# An antibody Fv against a Pectobacteriaceae acyl carrier protein

The binder covered a patch of short helices and loops on an acyl carrier protein from Pectobacteriaceae, where exposed hydrophobic side chains lay among acidic ones. The structures and outcomes here were computed rather than measured, so every verdict on binding is a prediction from a modeled interface.

Target sequence: MDMHNTNIIDIIHDVTGLKVDNIDAELSVVGVDSVGLLDVIFKIEEDMGIEFSADELSIENFFSVRKICQVVTFAKERNNN

Starting heavy and light variable domains: VH: EVQLVESGGGLVQPGGSLRLSCAASGFTFSDYSMHWVRQAPGKGLEWVAYINARTGYTSYADSVKGRFTISADTSKNTAYLQMNSLRAEDTAVYYCARESLGEELTIRFDYWGQGTLVTVSS VL: DIQMTQSPSSLSASVGDRVTITCRASQSIRFYLAWYQQKPGKAPKLLIYSYDSLASGVPSRFSGSRSGTDFTLTISSLQPEDFATYYCQQLRYRPFTFGQGTKVEIK

Here is the predicted structure of the unmutated complex.
Amino acid sequence: MDMHNTNIIDIIHDVTGLKVDNIDAELSVVGVDSVGLLDVIFKIEEDMGIEFSADELSIENFFSVRKICQVVTFAKERNNN
Amino acid sequence: EVQLVESGGGLVQPGGSLRLSCAASGFTFSDYSMHWVRQAPGKGLEWVAYINARTGYTSYADSVKGRFTISADTSKNTAYLQMNSLRAEDTAVYYCARESLGEELTIRFDYWGQGTLVTVSS
Amino acid sequence: DIQMTQSPSSLSASVGDRVTITCRASQSIRFYLAWYQQKPGKAPKLLIYSYDSLASGVPSRFSGSRSGTDFTLTISSLQPEDFATYYCQQLRYRPFTFGQGTKVEIK
């Protein structure tokens, strides 16, 4: 498992300028909009060498830092099946 | 019903300024990002700028950066585009568009206003 | 910036014809593509999002498809109200660029 909450928090800060203190906080309430979320998704894909499937790209899976970490783990394991 | 109404367009000389308005109704304005897209006469569409109405975060196309400022007033459900140092190449119909997000986290511009014409000419 | 190249720039067709319009991205945009219809003097109207999903209220004669970086809008049986200019837009990377448009004329 290569993903850490800190890596996701750093990516969000790098691409949106927003600091996330609580990994369970709803990112839309923190201020991450649709464009910002796309930037975060694409940076994760680039940095980690993965490509999320359409089923993985959902509001539920990208709700918070914790949820993003879970879907990244799922996407990496999907490649091993 | 979702409606977007642009206003404030007109004739202006090079170097001048105009402020465009995009009045929104039929949805919770602070829940959406708003975009400006322009279309020069007889030409295609060009993305100009956007604002997240909740946070005030903005982004601009390189062709307008430093000259245009997008803002929003959530108490009036209105986005604004302040255009300074106008040039002839800024002549266009200016549309505002609402960003929506699908279940698969793809954005689209689902509602557009009627547009307002800006003419920059001596 | 990602260049979106549309073809043809214009076409003429008869009512009932099958019409195809293509849009090629200069790099991968996966499924992050929309199609818009614009009639003279009107704002663009969303037809298709995520390259193949019909927007609400759009007739089923419109469809979209993808092969790599090539995207196709198809009108299966052209109707008089389909006279318009059509634009693709990529929505993966800012700036969110549009194709230059395809004007469809009814002959």

Numbering runs sequentially along each chain, not by an antibody convention. At the start, heavy-chain loops met target D33 and S34 and reached the hydrophobic stretch around target I59. Light-chain loops covered target V35, L38 and F42, with arginines facing the neighboring acids. Each trial modified the current lead, the best design up to that point.

## Trial 1: Light-chain R92I

Predicted affinity increased with light-chain R92I, in CDR-L3. The arginine had rested against target F42 and formed a salt bridge with target E45. Isoleucine gave up the bridge but kept the ring contact, suggesting that a compact hydrophobic group suited this spot better than a charge. Elsewhere, heavy-chain Y50 gained a hydrogen bond to target D33, while light-chain R30 lost its bridge to target E51. This design became the current lead.

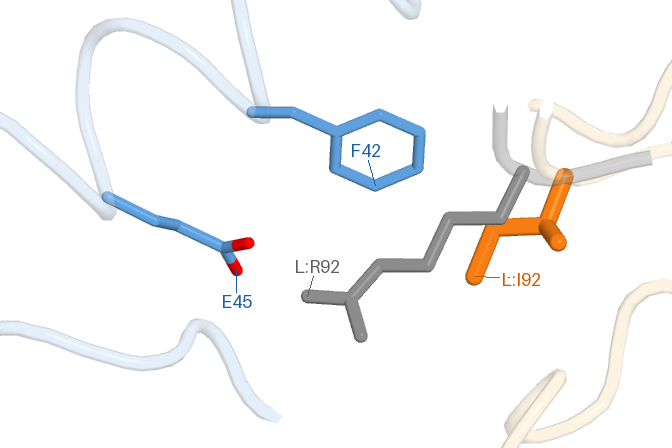
Light-chain R92I beside target F42 and E45, with the old side chain gray, the new one orange and target residues blue. Throughout, dashed lines are the polar contacts of just the one model drawn; the text follows the consensus of the predictions, so the two can differ.

## Trial 2: Light-chain Y32A

Light-chain Y32A, in CDR-L1, was predicted to be tolerated, with little change either way. Tyrosine had lain against target L38 and F42, whereas alanine made no steady contact. A new backbone hydrogen bond between heavy-chain E103 and target I59 may have offset the loss. The current lead stayed as it was.

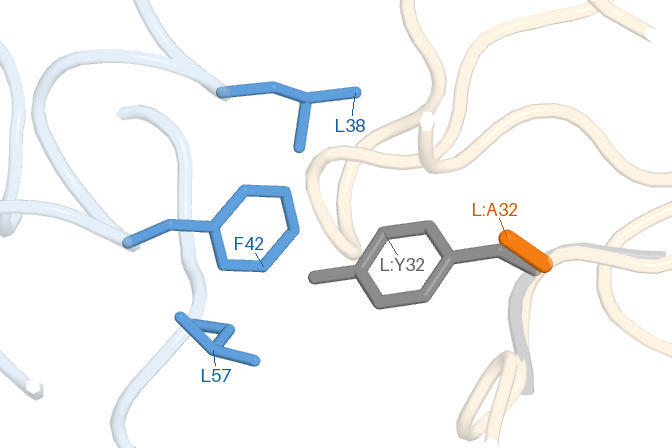
Light-chain Y32A with target L38, F42 and L57.

## Trial 3: Heavy-chain R54K and light-chain Y32F

Combining heavy-chain R54K with light-chain Y32F gave a better predicted binder. In CDR-H2, arginine had leaned on target G31, while lysine hydrogen-bonded to the backbone of target S28. Phenylalanine kept the tyrosine's contacts with target L38 and F42, nonpolar neighbors with no obvious need for a hydroxyl. The backbone bond from heavy-chain E103 to target I59 also appeared. Neither swap could be credited alone, and both were carried forward.

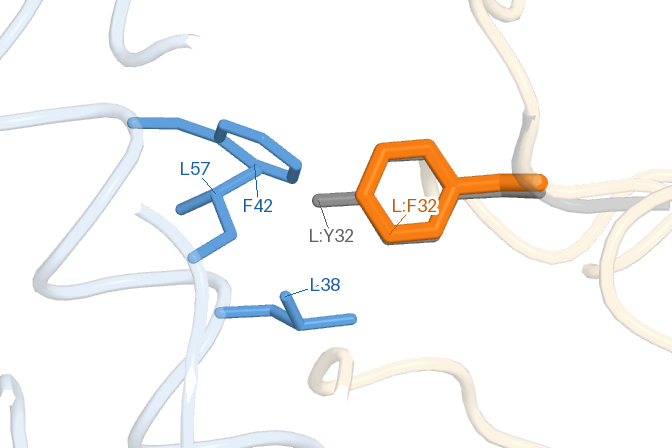
Light-chain Y32F with target L38, F42 and L57.

## Trial 4: Heavy-chain Y50R and light-chain R94N

Heavy-chain Y50R with light-chain R94N was predicted to be severely damaging. The CDR-H2 tyrosine had hydrogen-bonded to target D33, the CDR-L3 arginine had paired with target D39, and both had touched target V35. The variant could not be placed reliably on the target, leaving no new contacts to read. Disturbing two neighbors of that valine may have been too much, and the pair was dropped.

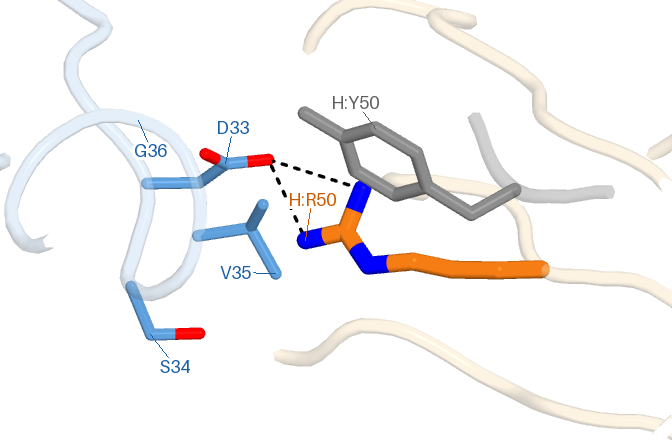
Heavy-chain Y50R with target D33, S34, V35 and G36.

## Trial 5: Heavy-chain S33T and light-chain F31W

Predicted affinity decreased sharply when heavy-chain S33T was joined by light-chain F31W. Threonine in CDR-H1 preserved the serine's hydrogen bond to target D33, and tryptophan in CDR-L1 preserved contact with target A54 and L57. However, heavy-chain Y50, N52 and K54 lost their hydrogen bonds to target D33, G31 and S28, respectively. Added bulk at either site may have shifted CDR-H2. Neither swap was kept.

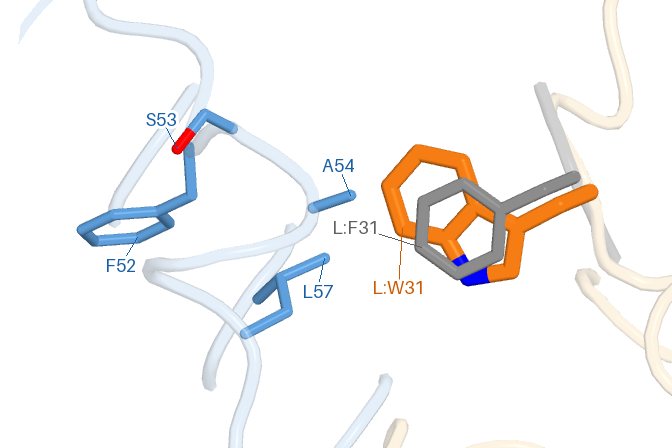
Light-chain F31W with target F52, S53, A54 and L57.

## Trial 6: Heavy-chain H35K and E103Y

Heavy-chain H35K and E103Y together made a far poorer predicted binder. The histidine had only grazed target V35, and the CDR-H3 glutamate had bonded to target I59 through its backbone. No trustworthy complex emerged. Tyrosine could in principle make the same backbone bond, and a lysine charge near a valine could be costly, but the cause remained unresolved. Both swaps were discarded.

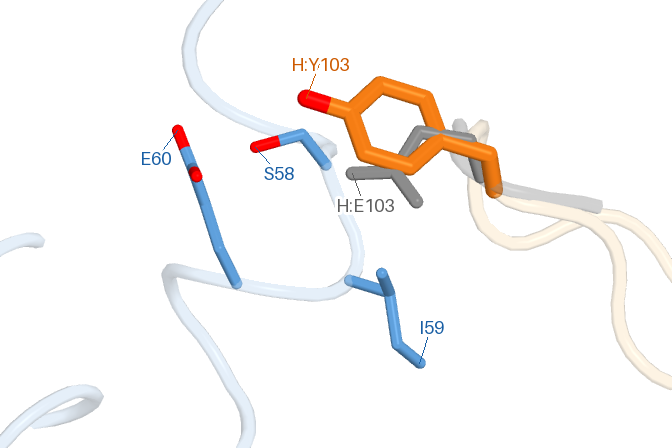
Heavy-chain E103Y with target S58, I59 and E60.

## Trial 7: Heavy-chain T55S

Heavy-chain T55S, in CDR-H2, was expected to hurt badly. Threonine had nestled against target L18 and G31, while serine merely brushed G31. Heavy-chain Y50 also lost its hydrogen bond to target D33. Serine lacks only a methyl group, so that small nonpolar contact probably helped seat the loop. Threonine stayed.

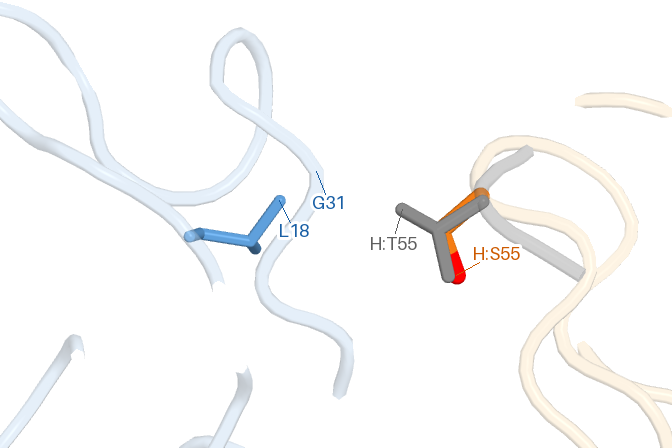
Heavy-chain T55S with target L18 and G31.

## Trial 8: Heavy-chain S33V and L101W

With heavy-chain S33V and L101W, predicted affinity decreased. Valine could not replace the serine's hydrogen bond to target D33. Tryptophan in CDR-H3 kept the leucine's contact with target S34 and added target L37. Heavy-chain Y57 gained a bond to the backbone of target T16, but the CDR-H2 bonds lost in trial 5 vanished again. Both trials put a branched side chain at heavy-chain position 33, hinting at crowding, though neither isolated it. The pair was set aside.

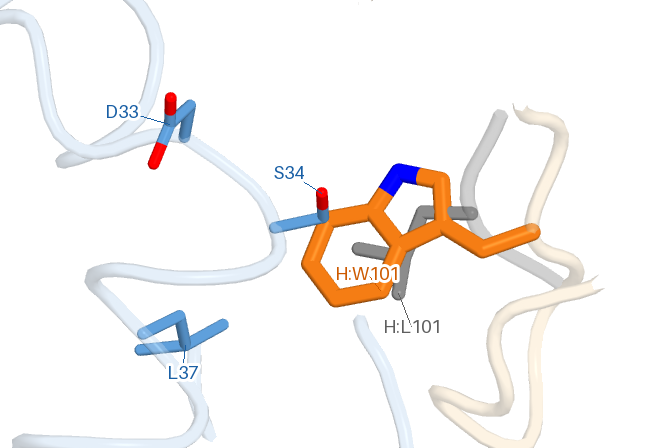
Heavy-chain L101W with target D33, S34 and L37.

## Trial 9: Light-chain Y93H and R94I

Light-chain Y93H plus R94I, both in CDR-L3, yielded a poorer predicted binder. Histidine still touched target F42 and isoleucine still touched target V35, but the arginine's salt bridge to target D39 was gone. That bridge may have mattered more than the one surrendered in trial 1, although the smaller, more polar ring could share the blame. The current lead was unchanged.

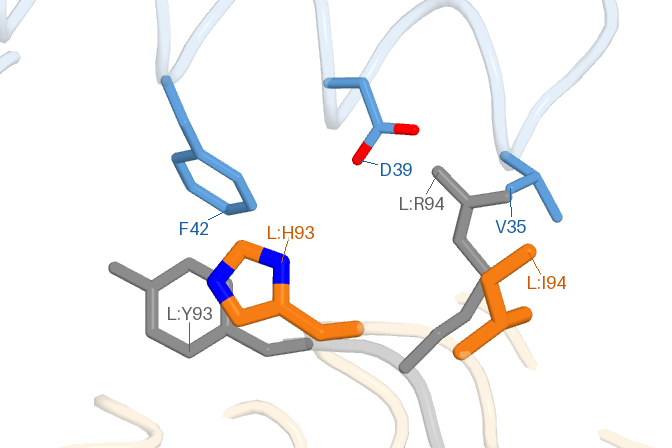
Light-chain R94I and Y93H with target V35, D39 and F42.

## Trial 10: Light-chain F96L

Light-chain F96L, in CDR-L3, was predicted to be highly damaging. Phenylalanine had pressed against target V35, and with leucine the model found no dependable binding arrangement. Since both are hydrophobic, the ring's size and flat shape were probably what counted. Phenylalanine was retained.

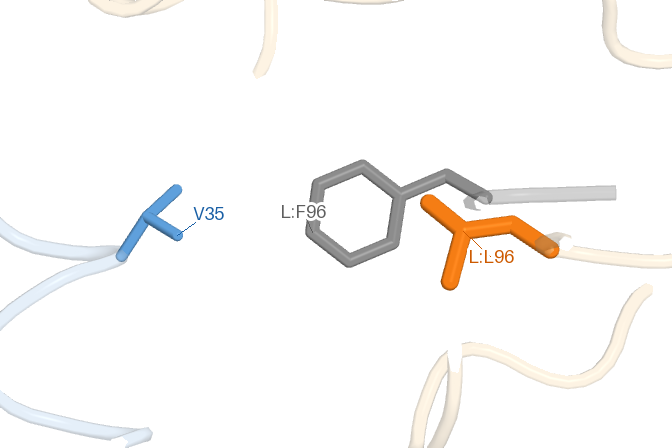
Light-chain F96L with target V35.

## Trial 11: Heavy-chain E104D and light-chain I92T

The pairing of heavy-chain E104D and light-chain I92T was expected to hurt. Either acid in CDR-H3 only skimmed target L57, and threonine, like isoleucine, touched target F42. The contacts therefore explained little. A hydroxyl beside the target's ring may have been less favorable, in keeping with trial 1, but the shortened acid could also have contributed. Neither swap went forward.

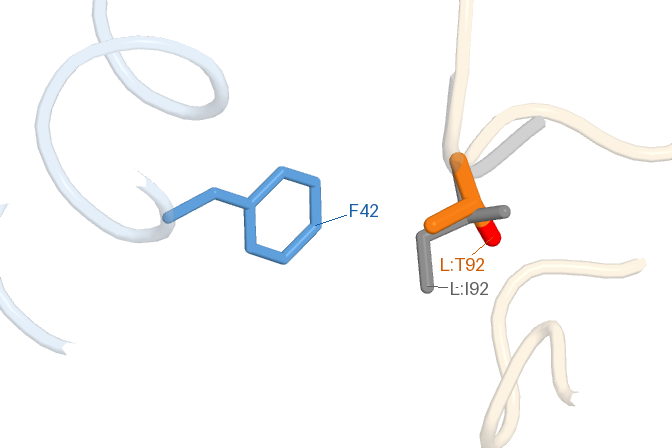
Light-chain I92T with target F42.

## Trial 12: Heavy-chain E99D and light-chain F31K

Heavy-chain E99D with light-chain F31K was predicted to be advantageous. The CDR-H3 glutamate had made close contact with target S34 but sat near the like charge of target D33. The shorter aspartate kept a hydrogen bond to S34 without that close approach. Lysine largely gave up the phenylalanine's contacts with target A54 and L57, though its charge might have suited this acidic protein. Reduced repulsion was a plausible explanation, but the swaps were not separated. Both entered the current lead.

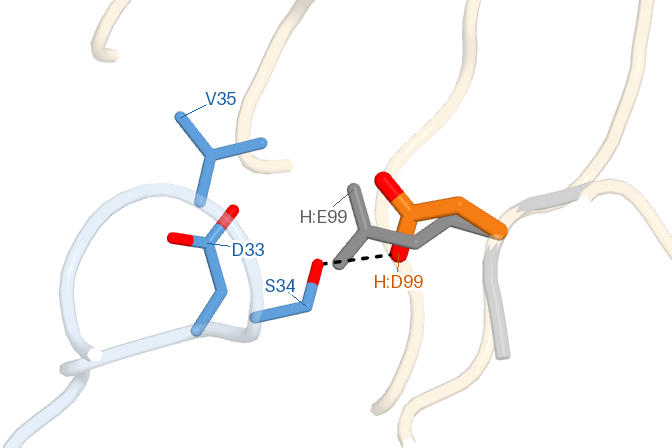
Heavy-chain E99D with target D33, S34 and V35.

## Trial 13: Heavy-chain L105Y

Predicted affinity decreased with heavy-chain L105Y, in CDR-H3. Leucine had fitted against target L57, S58, I59 and F62. Tyrosine lost L57 while reaching target L37 and I41. The wider reach did not pay, perhaps because a rigid ring with a polar tip fitted this hydrophobic patch less well. Leucine remained.

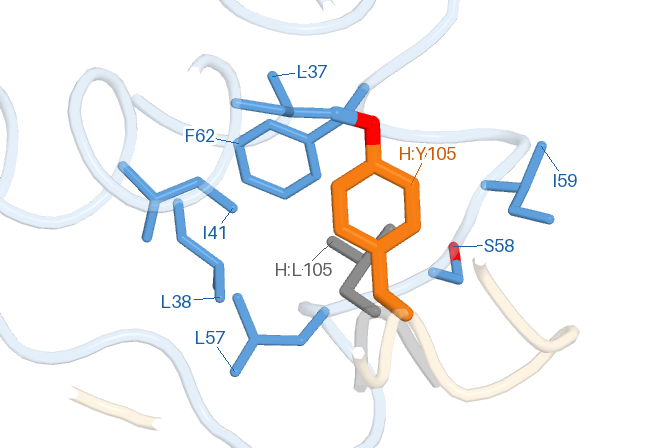
Heavy-chain L105Y with target L37, L38, I41, L57, S58, I59 and F62.

## Trial 14: Heavy-chain I107T

Heavy-chain I107T, also in CDR-H3, produced a poorer predicted binder. Isoleucine had covered target S34, V35 and L38, whereas threonine offered only a hydrogen bond to S34. The polar bond apparently did not repay the lost hydrophobic contact, and the swap was left out.

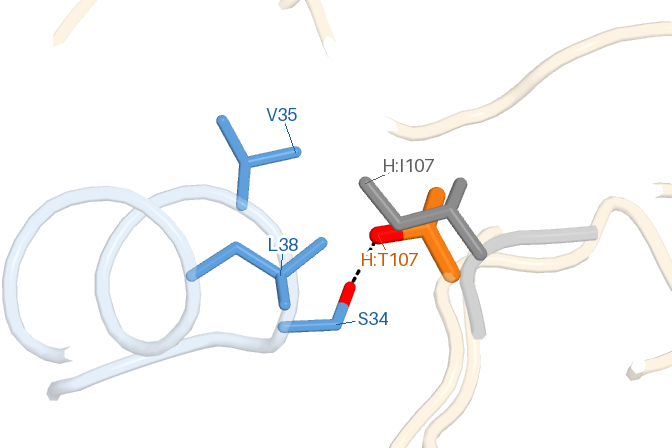
Heavy-chain I107T with target S34, V35 and L38.

## Trial 15: Heavy-chain S33A

Heavy-chain S33A left predicted affinity essentially unchanged. Alanine lost the serine's hydrogen bond to target D33, while heavy-chain N52 gained one to the same acid. Alongside the threonine and valine trials, this suggested that small size mattered more here than the hydroxyl. The current lead kept its serine.

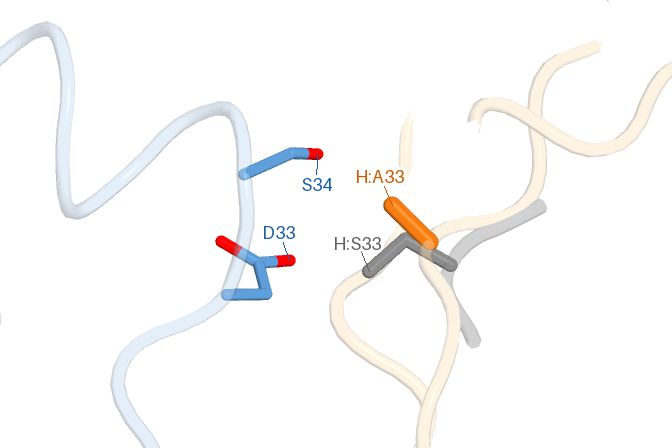
Heavy-chain S33A with target D33 and S34.

## The final design and what the target wanted

The best design came from trial 12 and carried heavy-chain R54K and E99D with light-chain F31K, Y32F and R92I. It was a far better predicted binder than the start, with a confidently modeled interface.

Final sequences: VH: EVQLVESGGGLVQPGGSLRLSCAASGFTFSDYSMHWVRQAPGKGLEWVAYINAKTGYTSYADSVKGRFTISADTSKNTAYLQMNSLRAEDTAVYYCARDSLGEELTIRFDYWGQGTLVTVSS VL: DIQMTQSPSSLSASVGDRVTITCRASQSIRKFLAWYQQKPGKAPKLLIYSYDSLASGVPSRFSGSRSGTDFTLTISSLQPEDFATYYCQQLIYRPFTFGQGTKVEIK

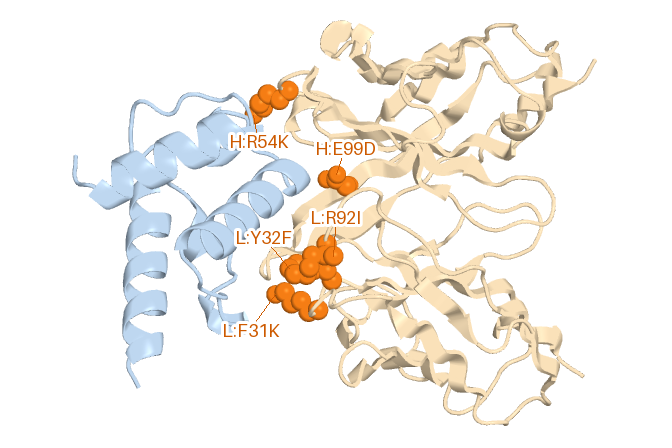
The final complex, with the target pale blue, the binder pale orange and side chains that differ from the start as orange spheres.

The predictions favored well-fitted hydrophobic side chains: light-chain F96 against target V35, light-chain I92 against target F42, heavy-chain I107 across target V35 and L38, and heavy-chain L105 beside target I59 and F62. They also favored heavy-chain T55, with its methyl group, near target L18 and G31.

Evidence for the polar positions came mostly from paired swaps and was less certain. It pointed toward a small residue at heavy-chain 33 and tyrosine at heavy-chain 50 facing target D33, a short acid at heavy-chain 99 bonding to target S34, and arginine at light-chain 94 paired with target D39. The predictions argued against trimming the side chains at heavy-chain 55 and light-chain 96, crowding the region around target D33, and putting polar groups in place of the aliphatic contacts of CDR-H3.